Engineer: The target is a cyclophilin-like domain-containing protein from a Myxococcales bacterium.

Target sequence: MRSIRARRHSGFAVATLLSLGVAWAGPPATVQSSAGPTPKEQTVTRIHLIAGAQTFTAVLDDTRAARDFARLLPLDLTLSDYAGTEKVADLPRRLSTEGAPAAYAAAAGDLTYYAPWGNLAVFYKPFRSASGLVRLGHIQGGHVASLEGRVRVERVAAPR

Starting minibinder: MSMEELLEELEKLAPKSKDPEEDQQPTRFMKKHLKKFKRRRRIFLARKERGELSDEEVAELEEEFAQEEGDQKAAKLDFLAMLEEDEAAQ

The two are predicted to dock like this:
Amino acid sequence: MRSIRARRHSGFAVATLLSLGVAWAGPPATVQSSAGPTPKEQTVTRIHLIAGAQTFTAVLDDTRAARDFARLLPLDLTLSDYAGTEKVADLPRRLSTEGAPAAYAAAAGDLTYYAPWGNLAVFYKPFRSASGLVRLGHIQGGHVASLEGRVRVERVAAPR
Amino acid sequence: MSMEELLEELEKLAPKSKDPEEDQQPTRFMKKHLKKFKRRRRIFLARKERGELSDEEVAELEEEFAQEEGDQKAAKLDFLAMLEEDEAAQ
Repeated sequence: MRSIRARRHSGFAVATLLSLGVAWAGPPATVQSSAGPTPKEQTVTRIHLIAGAQTFTAVLDDTRAARDFARLLPLDLTLSDYAGTEKVADLPRRLSTEGAPAAYAAAAGDLTYYAPWGNLAVFYKPFRSASGLVRLGHIQGGHVASLEGRVRVERVAAPR
Repeated sequence: MSMEELLEELEKLAPKSKDPEEDQQPTRFMKKHLKKFKRRRRIFLARKERGELSDEEVAELEEEFAQEEGDQKAAKLDFLAMLEEDEAAQ
């Protein structure tokens, strides 16, 4: 019975071994590559998830869904376990999933949005590809499984 | 097929596999979210009928409800497919 879930998780296609198709073309030697004289660097949005004495830091993706999520912050959420793979909490508004892939296979540490239910899901184990699951970002560090209960989520002030 | 019809099909599978309550957790969540969807849609339709929404607001909300309905249907189909895989793996 329970093996159903374990089997599904074990059966995820591990071949996600990244086609690190290495983007290291090395700087073109002489003639310029326009390395961009105005090096428009992308700003990185960081957030804290604060559970009691523990603070987790996540980096949000630069996507429409992640920006919508950031606009809801700060939030006080109650995360609870679902299925032994993720911690979930409802969000006060739906996020736009425009531009997102139709499905996503979560990895441990992923911060995600599940459009069918309108909830945040924080994975602490891998999960099979699910339609409507959208990655928002990733939590740095380990021990995400301890993230549960009342959690305050807030943007980190941008360091300038 | 409507969201209710899909849920009814899932419930046929769930009672048939009357195993530990974990097998029923997804169905309970789907019922919860279907009820929430129906309540919000009913409220929207009442406001629309009373003229409390602009044409732009109506169009935005209708698109949002249609997207949410599609997402919930896809989730139910995913769950059905998962149940079929589990039987094949037995």

Analyst: All structures and binding effects here are computed rather than measured.

Engineer: Rate the binder swaps P26F and K36H, together, as positive, negative, or null for affinity.

Analyst: Negative, the predictions say, so the starting design remains the running best. The binder's Pro26 grazes target Tyr82 and Trp117, and its Lys36 forms a salt bridge with target Asp90. The variant has no reliable pose. A mostly uncharged histidine may lose the bridge, or phenylalanine may be too bulky.

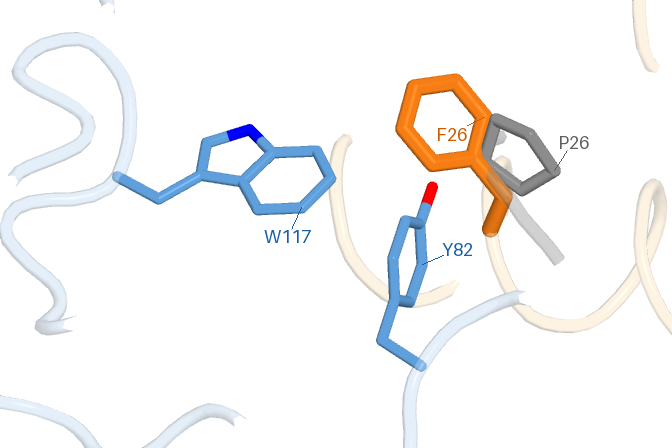
P26F, overlaid on the earlier pose, with the old side chain gray, the new one orange, and target Tyr82 and Trp117 blue. The close-ups each come from a single predicted structure, whose polar contacts are dashed; the text goes by what most predictions agree on, which may be fewer bonds.

Engineer: What happens to binding in the F29M variant?

Analyst: It is predicted to go up, making this the running best. Like the phenylalanine, Met29 rests against target Tyr82 and Trp117. The partners are unchanged, but a flexible side chain may fit those two rings better than a rigid one.

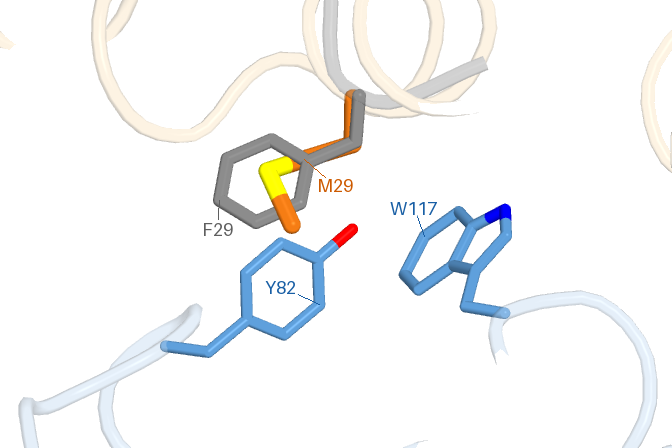
F29M beside target Tyr82 and Trp117.

Engineer: Comment on whether M29F with Q72M favours or disfavours binding.

Analyst: It strongly disfavours predicted binding, so Met29 stays. The binder's Gln72 lies against target Pro116 beforehand, and no dependable pose emerges afterward. This is simply the starting design plus Q72M, which suggests methionine is poorly tolerated at 72.

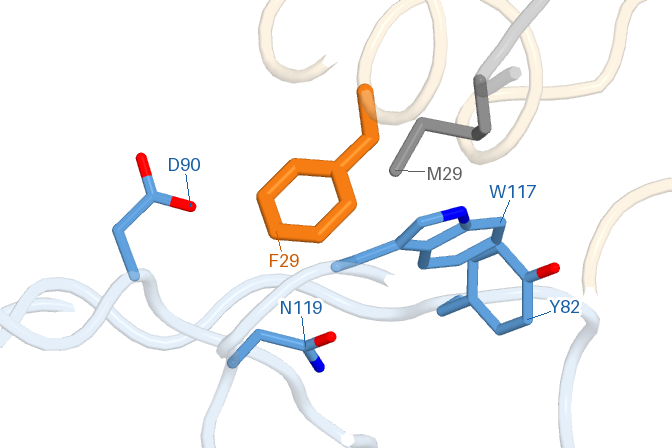
M29F near target Tyr82, Asp90, Trp117 and Asn119.

Engineer: Would you expect D71W to help this binder engage the target?

Analyst: No, modelled engagement is about the same, and the swap is not kept. Asp71 forms a salt bridge with target Arg94 and touches Ala115 and Pro116. Tryptophan gives up the bridge, keeps the other contacts and reaches target Ser131 and Gly132. The broader packing may just offset the lost charge pair.

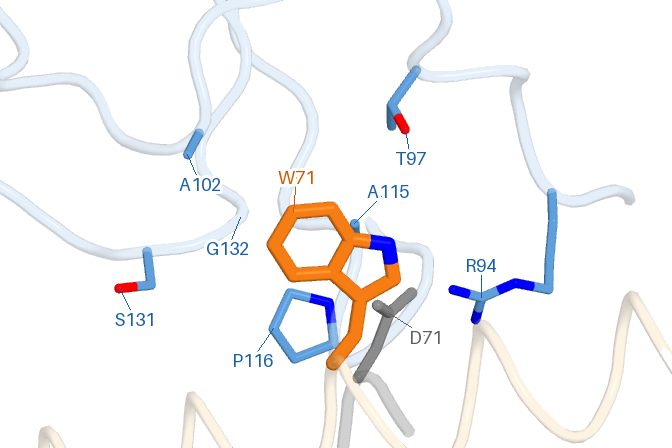
D71W among target Arg94, Ala115, Pro116, Ser131 and Gly132.

Engineer: In which direction do D78S and M82L push binding?

Analyst: Sharply downward in the prediction, so neither is kept. The binder's Asp78 hydrogen-bonds to target Ser131, while its Met82 brushes target Arg128. The variant cannot be placed with confidence. Both replacements have less reach, which may matter, but their effects can't be separated.

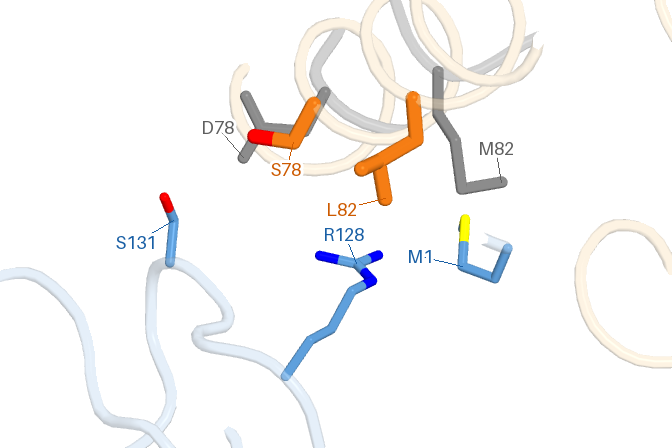
D78S and M82L, overlaid on the earlier pose, near target Arg128 and Ser131.

Engineer: Choose one label for H33L with M82I: beneficial, detrimental, or neutral.

Analyst: Detrimental, by a large predicted margin, and the running best stands. The binder's His33 sits against target Trp117, and its Met82 lightly touches target Arg128. Leucine may be a poor substitute for a flat, polar ring beside tryptophan, though with two swaps and no trustworthy pose that is tentative.

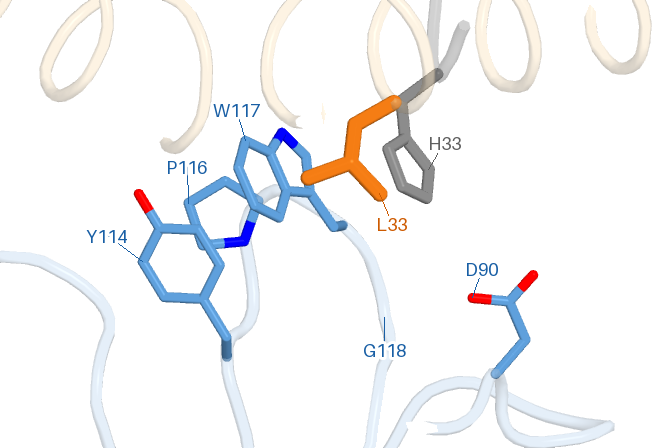
H33L, overlaid on the earlier pose, near target Asp90, Tyr114, Pro116 and Trp117.

Engineer: How would you rate A75Y for affinity: positive, negative, or null?

Analyst: Strongly negative, as computed, so Ala75 stays. Its methyl group nestles against target Pro116, and with tyrosine no convincing pose is found. The binder's third helix probably lies too close to that target loop to admit a large ring.

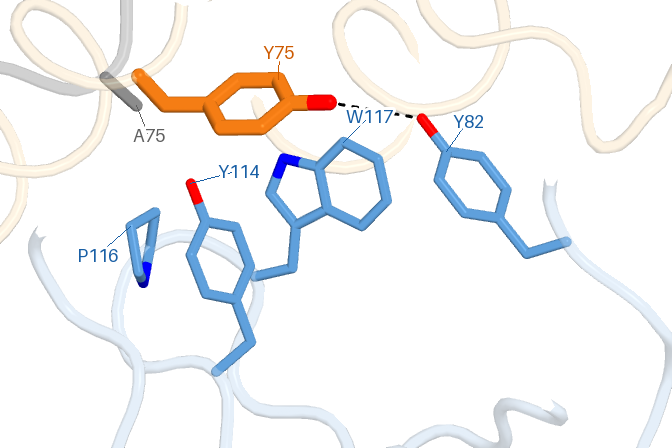
A75Y near target Tyr82, Tyr114, Pro116 and Trp117.

Engineer: What happens to binding with D78T and M82K?

Analyst: It is expected to fall steeply, and both are dropped. The pose becomes uncertain. Threonine may fail to reproduce Asp78's hydrogen bond to target Ser131, and lysine would bring a positive charge to where Met82 skims the target's positive Arg128. Either could be responsible.

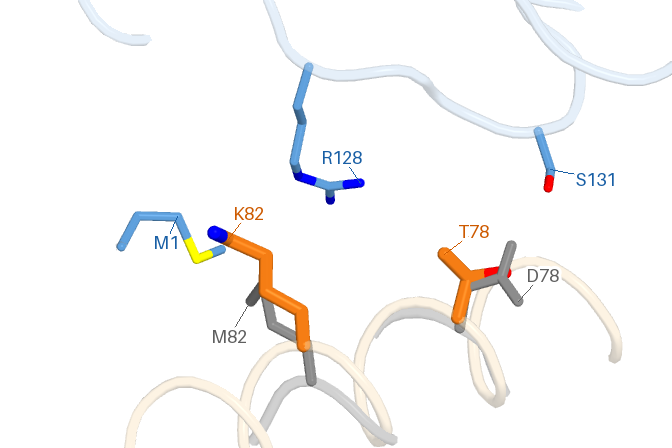
D78T and M82K, overlaid on the earlier pose, near target Arg128 and Ser131.

Engineer: Does M30H with D71W favour or disfavour binding?

Analyst: It strongly favours predicted binding, and both swaps enter the running best. The binder's Trp71 again trades the bridge to target Arg94 for contact with Ser131 and Gly132. Its His30 lies against target Trp117, as methionine does. Since D71W alone is about neutral, M30H makes the difference, at least with Trp71 present. Histidine's ring may suit the tryptophan better, though the contacts alone don't explain the gain.

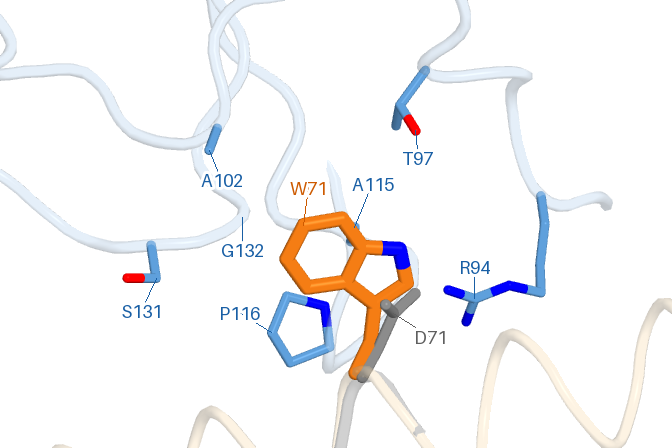
D71W with target Arg94, Ala115, Pro116, Ser131 and Gly132.

Engineer: Would you expect H33F and D78N to help engagement?

Analyst: No, they are predicted to hinder it greatly, so neither stays. Phe33 still touches target Trp117 but cannot make histidine's hydrogen bond to its backbone. Asp78 now only grazes target Ser131, whereas Asn78 hydrogen-bonds to the target's Tyr114 and Ser131 backbone and touches Ala130. However, the binder shifts and its Gln72 leaves target Pro116. The local gains apparently don't cover the losses.

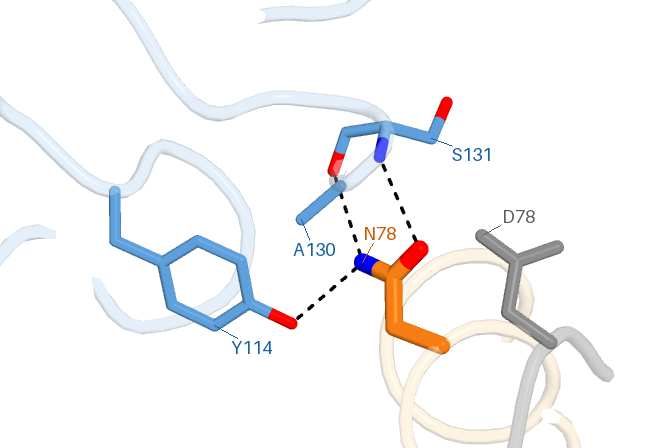
D78N beside target Tyr114, Ala130 and Ser131.

Engineer: Which way do P26V and E68Q push binding?

Analyst: Far downward, as modelled, leaving the running best unchanged. Val26 meets target Tyr82 more fully than proline does, while Gln68 stays against target Arg94 without glutamate's salt bridge. The binder moves, its Glu22 meeting target Ala83 and its Gln72 losing target Pro116. The missing charge, the missing proline or both may be at fault.

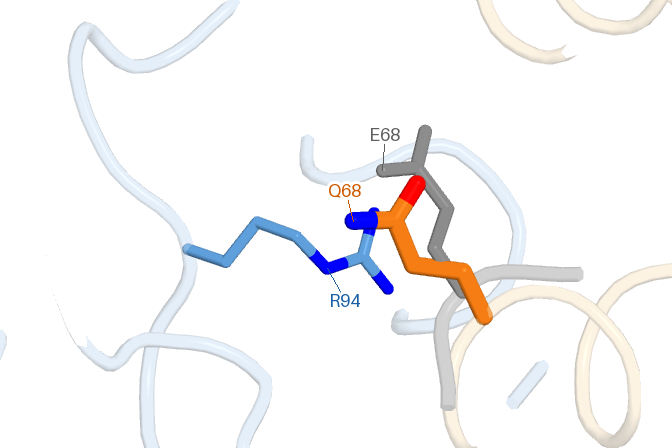
E68Q beside target Arg94.

Engineer: Is E22K with D78E beneficial, detrimental, or neutral?

Analyst: Beneficial in the prediction, and both join the running best. Where Asp78 hardly reaches target Ser131, Glu78 hydrogen-bonds to its side chain and backbone, and the binder's Met82 settles against target Arg128. Position 22 has no lasting target contact either way. Glutamate's extra carbon is the likelier explanation, though it isn't tested alone.

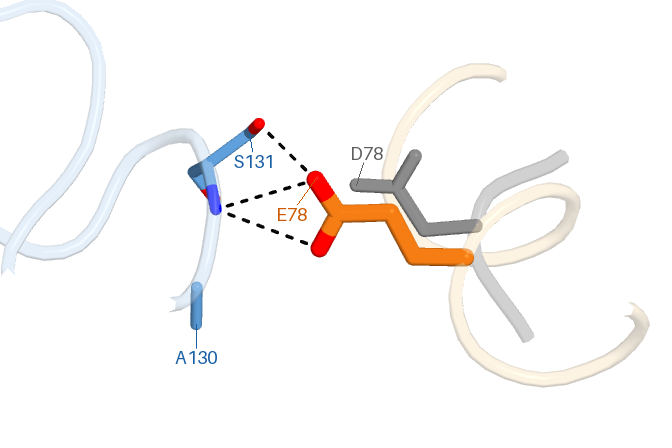
D78E beside target Ala130 and Ser131.

Engineer: Rate P26K as positive, negative, or null for affinity.

Analyst: Predicted to be very negative, so Pro26 stays. Both residues lie against target Tyr82, but other contacts change. The binder's Lys22 meets target Ala83, its Gln72 loses target Pro116, and its Arg40 approaches the like-charged target Arg94. Proline's rigidity may hold the second helix in a shape that suits the whole interface.

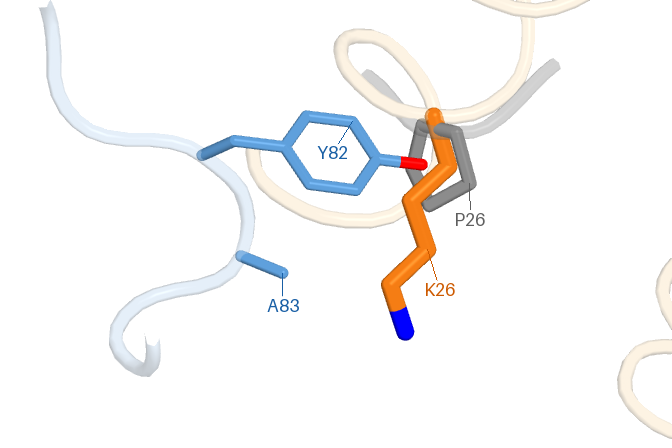
P26K beside target Tyr82 and Ala83.

Engineer: What happens to binding in the design with H33V and W71V?

Analyst: Computed binding drops a long way, and both are discarded. The binder's His33 contacts target Trp117, and its Trp71 spans target Ala115, Pro116, Ser131 and Gly132. With the valines there is no credible pose. They are probably too small to cover those surfaces, and valine also suits helices poorly.

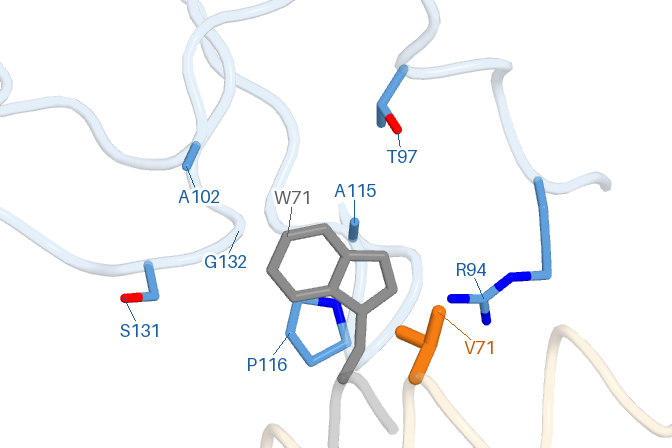
W71V among target Arg94, Ala115, Pro116, Ser131 and Gly132.

Engineer: Comment on whether Q25I with E68L favours or disfavours binding.

Analyst: It heavily disfavours modelled binding, so the running best holds. Ile25 keeps contact with target Tyr82 but lacks glutamine's hydrogen bonds to the backbone of target Asp81 and Ala83. Leu68 touches target Arg94 without a salt bridge, and the binder's Lys36 loses its bridge to target Asp90. Hydrophobic contact seems unable to replace these polar links.

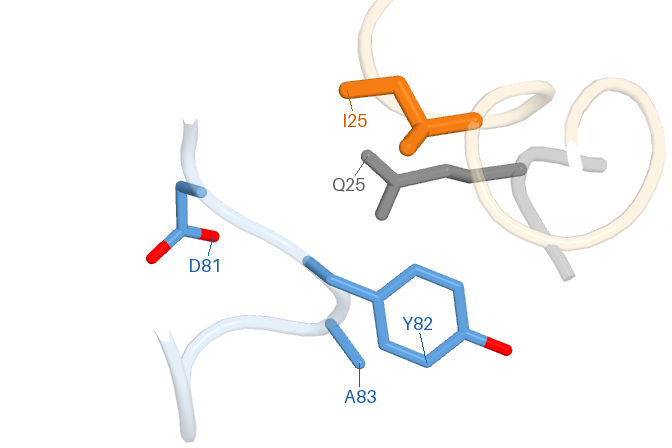
Q25I beside target Asp81, Tyr82 and Ala83.

Engineer: Would you expect E78D and E85Q to help the binder engage?

Analyst: No, they are expected to hinder it, and neither is kept. Asp78 retains the hydrogen bond to target Ser131's side chain but loses the one to its backbone. Gln85 gives up glutamate's faint contact with target Arg128, and the binder's Gln72 leaves target Pro116. This again suggests that reach matters at 78, though E85Q may contribute.

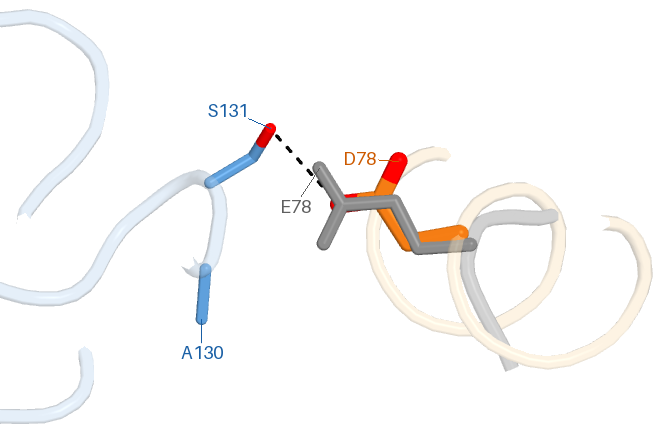
E78D beside target Ala130 and Ser131.

Engineer: Which design is best overall?

Analyst: The one carrying E22K, F29M, M30H, D71W and D78E. It is predicted to bind far better than the start, with a confidently modelled interface.

Its sequence: MSMEELLEELEKLAPKSKDPEKDQQPTRMHKKHLKKFKRRRRIFLARKERGELSDEEVAELEEEFAQEEGWQKAAKLEFLAMLEEDEAAQ

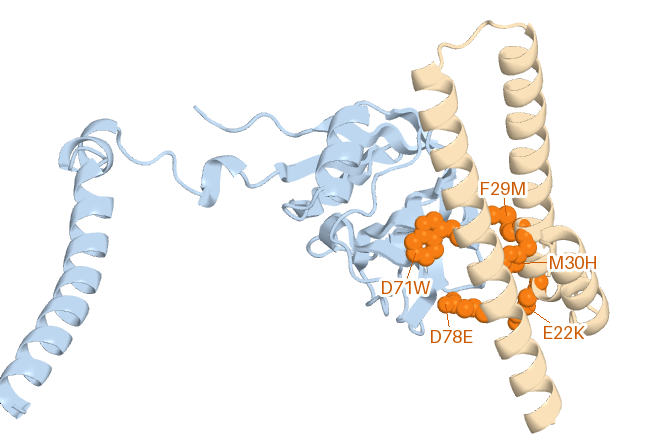
The final complex, with the target pale blue, the binder pale orange and side chains that differ from the start as orange spheres.

Engineer: What does this target want from a binder?

Analyst: On the binder's second helix, the predictions favour Pro26, flexible Met29 and histidines at 30 and 33 to cover target Tyr82 and Trp117. Alongside them, Gln25 hydrogen-bonds to the target backbone, and Lys32 and Lys36 pair with target Asp90.

On the third helix, they favour acidic Glu68 for target Arg94, and Gln72 and small Ala75 against target Pro116. Broad Trp71 fits there too, though it is neutral alone. Long side chains appear to suit 78 and 82, with glutamate reaching target Ser131 and methionine meeting target Arg128.

The predictions argue against tyrosine at 75, lysine at 26 and methionine at 72. Less certainly, because the swaps come in pairs, they also discourage replacing the binder's His33 or Met82, shortening its Glu78, or giving up the hydrogen bonds and salt bridges at 25, 36 and 68.